The target was a phosphoesterase from Peptostreptococcaceae.

Target sequence: MKIGFVSDTHGDEESLERAVSFMKDYDAIIHTGDVLSYGYNSPCFLTEYIKTLSNIYFVRGNGDYFDGMTLMNKSIDDFEKIFTFGNLKIFATHGFVHSIEHYKQKASDAKCQILVYGHTHVKKMEKVGDLILLNPGSTSRPRDFIKSFAYLEDDILKLYDLETFEILDQMKVFY

Starting minibinder: MSEEVKKLMEEFVKKFVKKYELSDDFKIIIKSSNTFLLIPKNEEEGATFFFEFFYNGESFKVLSAERRD

Predicted starting complex, target first:
């Protein structure tokens, strides 16, 4: 099972395409929100690029406006969602409606292996009990200086530098 | 907003508030024939949320979501 995680793209088609092209044989990509530039509602290279993608799924960020989402011909109505791939359960949210502690509890109660979020533009991969807390960081506007994304290939979750494709961190996912 | 759409709105809001664990203490402001604001209080976060929805003739969609302190 090959699952990509990206977030906080903020209208940058080139950065998203770079991450997606690396994940050649992905089964799914979860984008954890703030896809377009804040307030941007016109067709652009990013909306046209996203329309060409299959098996990309979204949760709603605070910067995601409906008009822009309609241009991508994708659904982004959910502020949180559980994705299930066989035995693998992933709780996804942008993380702006409630505290991260709220989402940790909710994902743990739902027996998810991964809680993936965004919003902060700061990459993170940390195991908290049986739950992996993942922020893939921003593909375009990192606040921690490194554009990043995450990719799960079978049972190894890796956090990548988007510019170099160096592995910044990794851990095993038990599911 | 028609009475038919208002009934659908009220049902939708109850489900939305429950789904996202928002406060039962909320306000609804109807802005047009097909748009409204939902303003739940979130005392834990010390913030007020403004969810704007519109009715597309079939279902309610989130137009925008803002957090204000």

All structures and binding effects here were predicted by computer, not measured.

Trial 1 made the mutation Y20K in the binder's first helix. Y20 had rested against target F79 and E80, hydrogen bonded to the backbone of F79, and used its own backbone to bond with target H98. By the model, the variant was much less likely to bind. It could not be placed reliably on the target, probably because a flexible lysine could not replace the tyrosine's broad ring and hydroxyl group. The starting design remained the baseline.

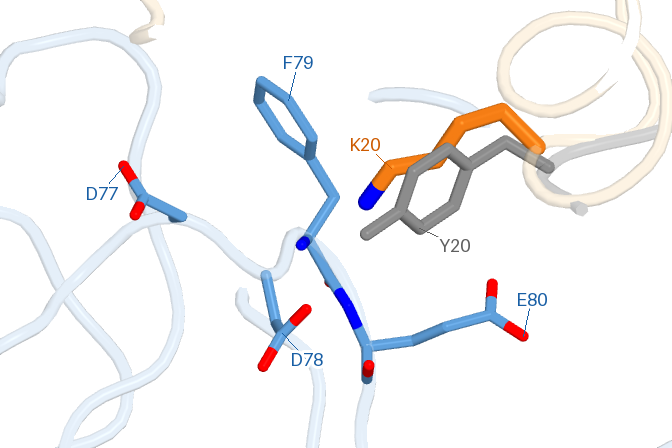
Y20K overlaid on the earlier pose near target D77, D78, F79 and E80, with the old side chain in gray, the new one in orange and target residues in blue. Throughout, dashed lines are the polar contacts of just the one model drawn; only those that persist from model to model count as bonds in the text.

Trial 2 tried F49N in strand 3, where the phenylalanine had leaned on target V97. The model found this design more likely to bind, and it became the baseline. N49 had no consistent partner, but binder E66 now touched and hydrogen bonded to target N62, and binder R67 lay against target F96. Removing the bulky ring may have let neighboring strand 4 settle closer to the target.

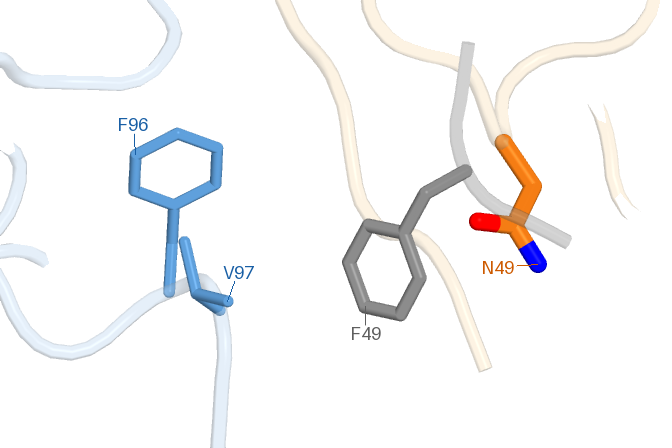
F49N beside target F96 and V97.

Trial 3 combined K61E, S64E and A65R in strand 4. K61 had touched target F66 and formed a salt bridge with D77, S64 had met target Y65, and A65 had nestled against target F79 and F96. Binding became far less likely in the model, which found no convincing arrangement for the complex. Reversing the charge beside D77 and forcing arginine against two aromatic rings were both plausible causes, though the mutations could not be judged separately.

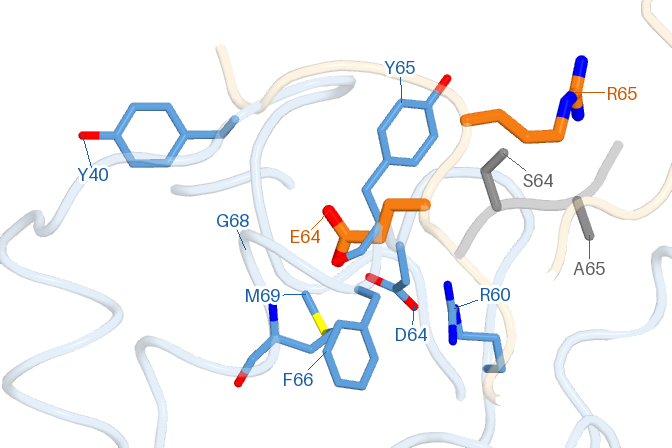
S64E and A65R overlaid on the earlier pose, with target Y40, R60, D64, Y65, F66, G68 and M69.

Trial 4 paired F54W with A65L, enlarging the binder residue that touched target F66 and the one that touched target F79 and F96. This variant was also predicted to be much less likely to bind, and its position on the target was uncertain. Both replacements were hydrophobic, which suggested a problem of size or shape at one or both sites.

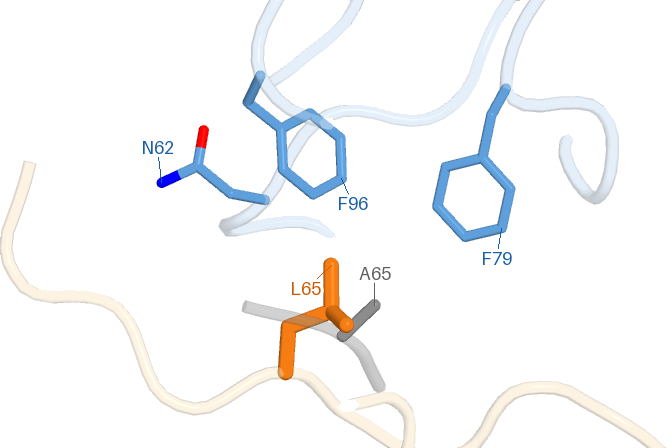
A65L near target N62, F79 and F96.

Trial 5 made A65Y alone, again replacing the methyl group that sat against target F79 and F96. The model rated it far less likely to bind and gave no dependable structure for the complex. A change at this position was therefore enough to do the damage. Arginine, leucine and tyrosine differ in chemistry but are all much larger than alanine, so the simplest reading was that the site had little spare room.

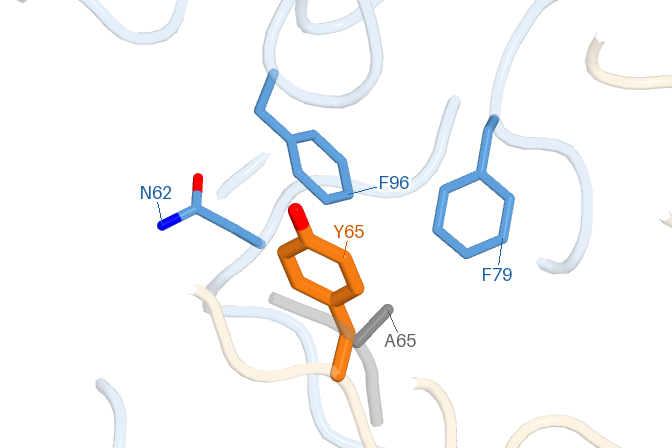
A65Y near target N62, F79 and F96.

Trial 6 introduced S59K at a binder loop position with no lasting target contact. The predicted likelihood of binding was essentially unchanged, and the mutation was not kept. The lysine found no partner either. Elsewhere, binder N49 and R67 gained hydrogen bonds to the backbone of target V97, while R67 stopped packing against that residue and binder E66 let go of target N62. These shifts may have roughly canceled out.

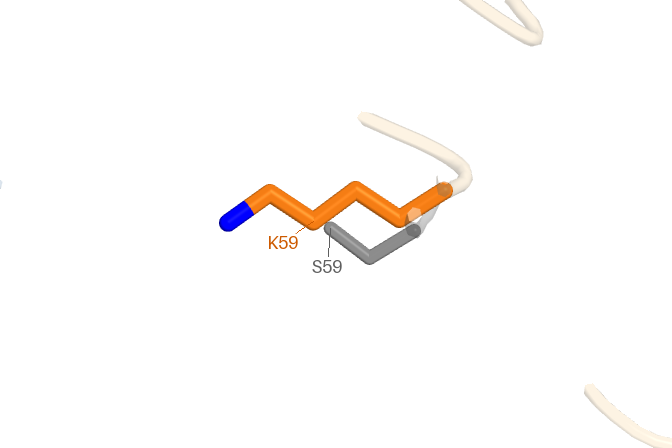
S59K, with no target residue near enough to be drawn.

Trial 7 brought together E21D, E43P and E52N. Only E21, in the loop after the first helix, had engaged the target, touching and hydrogen bonding to H102 and forming a salt bridge with K106. The trio came out more likely to bind by the model, and all three mutations entered the baseline.

D21 kept those interactions and added a bond from its backbone to target H98, despite lying near the like charge of target E80. P43 and N52 made no stable contacts. The shifts seen in trial 6 recurred, but had brought no gain there. The shorter acid may have drawn the loop closer to the target, although effects of the other mutations on the binder's fold could not be excluded.

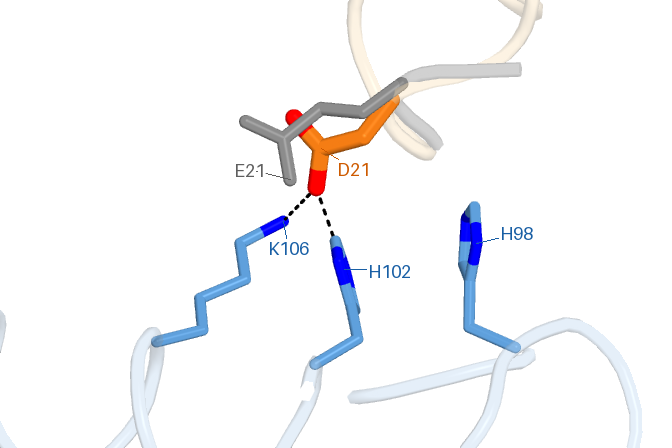
E21D with target H98, H102 and K106.

Trial 8 tested N42L and K61H. N42 sat in a loop without a regular target partner, while K61 still touched target F66 and paired with D77. In the model, the changes made binding more likely, so both were carried forward. L42 remained out of contact, but H61 pressed against target D77 and hydrogen bonded to it. Binder V62 also gained packing and a backbone hydrogen bond with D77, and binder F54 moved from target F66 to D67. A snugger fit around D77 may have outweighed the lost salt bridge, though K61H was never tested alone.

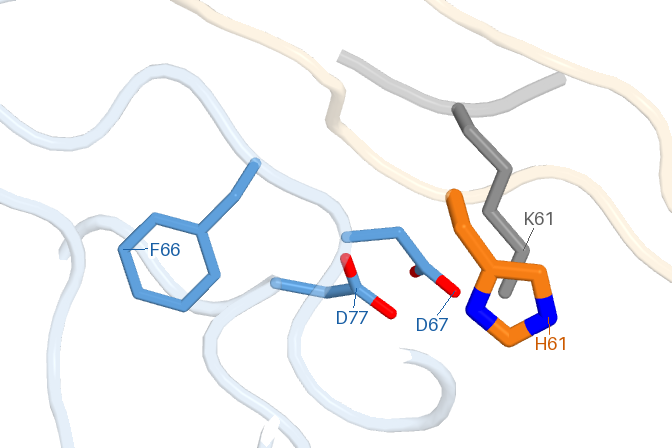
K61H with target F66, D67 and D77.

Trial 9 reversed a charge in strand 4 with E66R. In the baseline, this glutamate hydrogen bonded to target Y65. The model judged the variant much less likely to bind. The arginine only grazed target F96, and the packing of binder H61 against target D77 and of binder F54 against target D67 disappeared, as did a backbone bond from binder K19 to target K106. The glutamate had apparently helped to position more of the interface than its own surroundings.

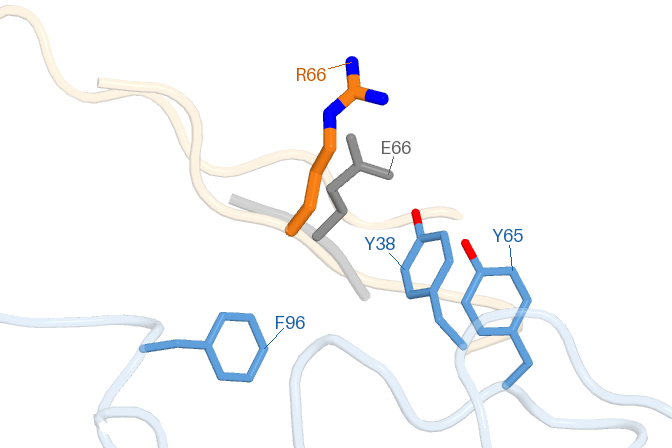
E66R among target Y38, Y65 and F96.

Trial 10 combined D21E, K31L and E66R. D21 had engaged target H98, H102 and K106, K31 in strand 1 had no settled contact, and E66 had bonded to target Y65. Again the prediction was a design far less likely to bind. E21 held on to H102 and K106 but lost the backbone bond to H98, L31 found no partner, and R66 merely brushed target N62 and F96. Since E66R had caused a large drop by itself, the result said little about the other two mutations.

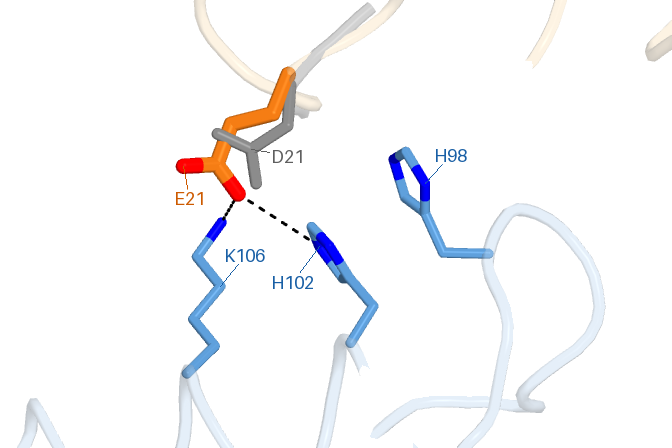
D21E with target H98, H102 and K106.

Trial 11 made S64D, replacing the strand 4 serine that lay against target Y65. Binding was less likely, according to the model. The aspartate lost that contact and only skimmed the target's R60 and D64, while binder H61 and V62 loosened their hold on target D77. An acid may have been unwelcome so near the target's own D64, an idea also compatible with S64E in trial 3.

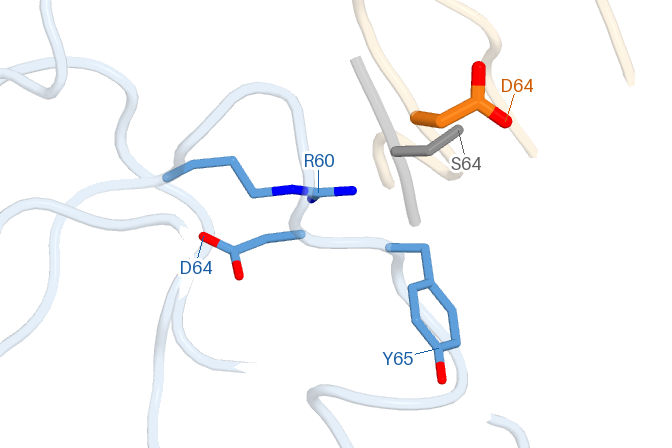
Binder S64D near target R60, D64 and Y65.

Trial 12 tried R67Q further along the strand. The arginine had rested on target F96 and hydrogen bonded to the backbone of V97. This single swap left the design much less likely to bind in the model. Glutamine scarcely reached F96 and made no bond to V97, and contacts with target D67 and D77 were lost too. Arginine's length probably let it lie along the aromatic ring while still reaching the backbone beyond.

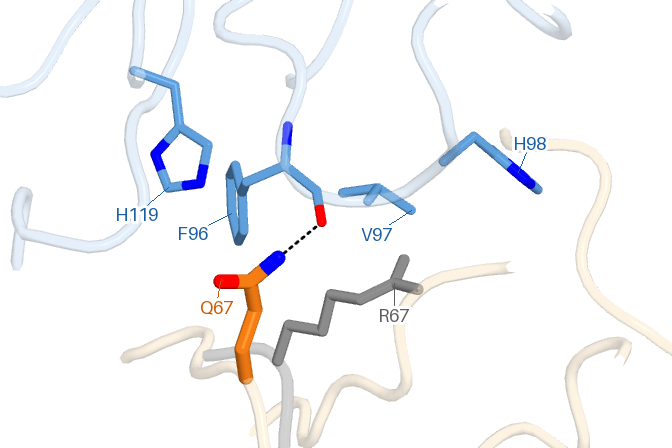
R67Q with target F96, V97, H98 and H119.

Trial 13 made Y20E, D21Q and F60R. Between them, Y20 and D21 had contacted target F79, E80, H98, H102 and K106, whereas F60 in strand 4 had no persistent partner. The model put this variant down as far less likely to bind and could not settle on a placement for it. Losing the tyrosine might have been enough, as in trial 1, and putting an acid beside target E80 could have added repulsion.

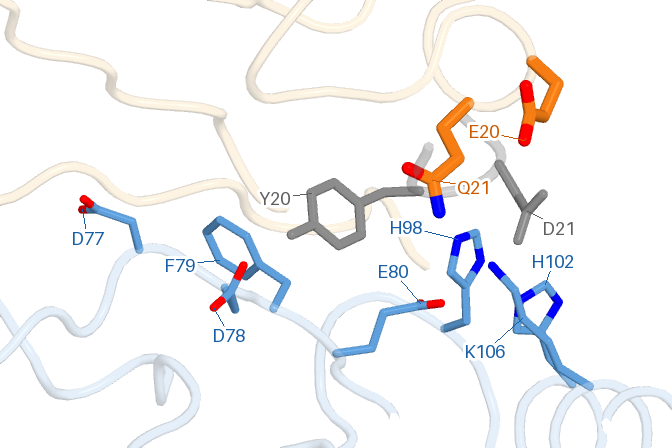
Y20E and D21Q overlaid on the earlier pose, with target D77, D78, F79, E80, H98, H102 and K106.

Trial 14 altered two phenylalanines with F54Y and F60A. F54 had touched target D67, and F60 had made no regular contact. The pair lowered the modeled likelihood of binding. Y54 lost its contact, A60 came just within reach of target D77, and binder H61 gave up both its hydrogen bond and its packing with D77. Either the added hydroxyl fitted poorly or F60 may have been bracing the strand from within the binder.

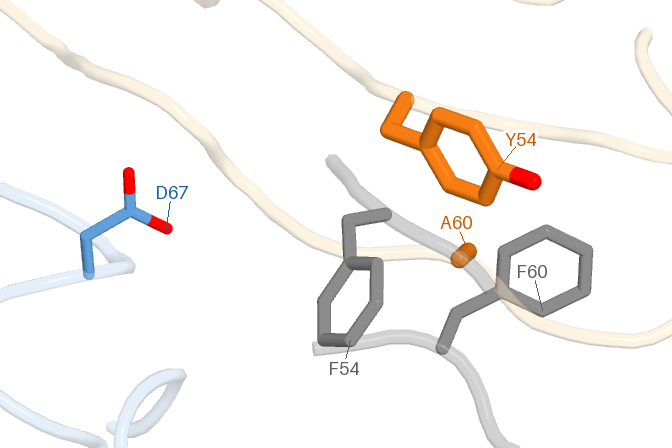
F54Y and F60A with target D67.

Trial 15 coupled L22K with R67G. Loop residue L22 had only lightly touched target V97 and H98, while R67 had engaged target F96 and V97. By the model, binding was much less likely. K22 did bond to the V97 backbone and lie against H98, and binder E44 picked up contacts with target H98 and S99. However, G67 made no lasting contact, and interactions with target D67 and D77 fell away as in trial 12. The new contacts seemingly could not make up for losing the arginine.

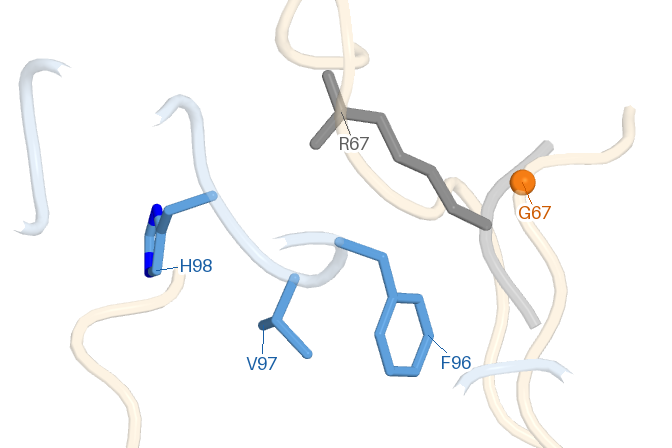
R67G beside target F96, V97 and H98.

The best design was the baseline from trial 8, carrying E21D, N42L, E43P, F49N, E52N and K61H. The model placed it confidently on the target and rated it far more likely to bind than the starting design.

Final sequence: MSEEVKKLMEEFVKKFVKKYDLSDDFKIIIKSSNTFLLIPKLPEEGATNFFNFFYNGESFHVLSAERRD

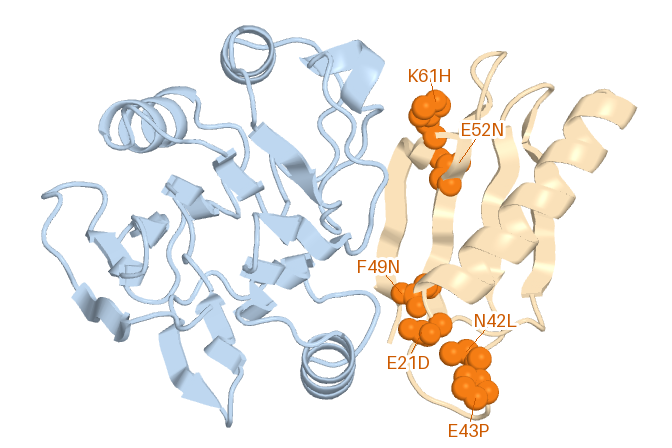
The final complex, with the target in pale blue, the binder in pale orange and side chains that differ from the start as orange spheres.

Overall, the predictions favored a binder that surrounded target F79 with nonpolar surface, supplied by F16, Y20, F51, V62 and A65, while the backbone of V62 and L63 hydrogen bonded to target R60, F66 and D77. Single mutations gave the clearest preferences: tyrosine at binder position 20, a small alanine at 65, glutamate at 66 to bond with target Y65, and a long arginine at 67 to span target F96 and V97. Asparagine was preferred to phenylalanine at 49, and neutral serine to aspartate at 64.

With less certainty, because they changed alongside other residues, the predictions favored a short acid at binder position 21 facing target H102 and K106, histidine at 61 against target D77, and keeping the phenylalanines at 54 and 60. They argued against a charge at binder position 20, an acid at 64, bulk at 65, a charge reversal at 66 and a shorter side chain at 67.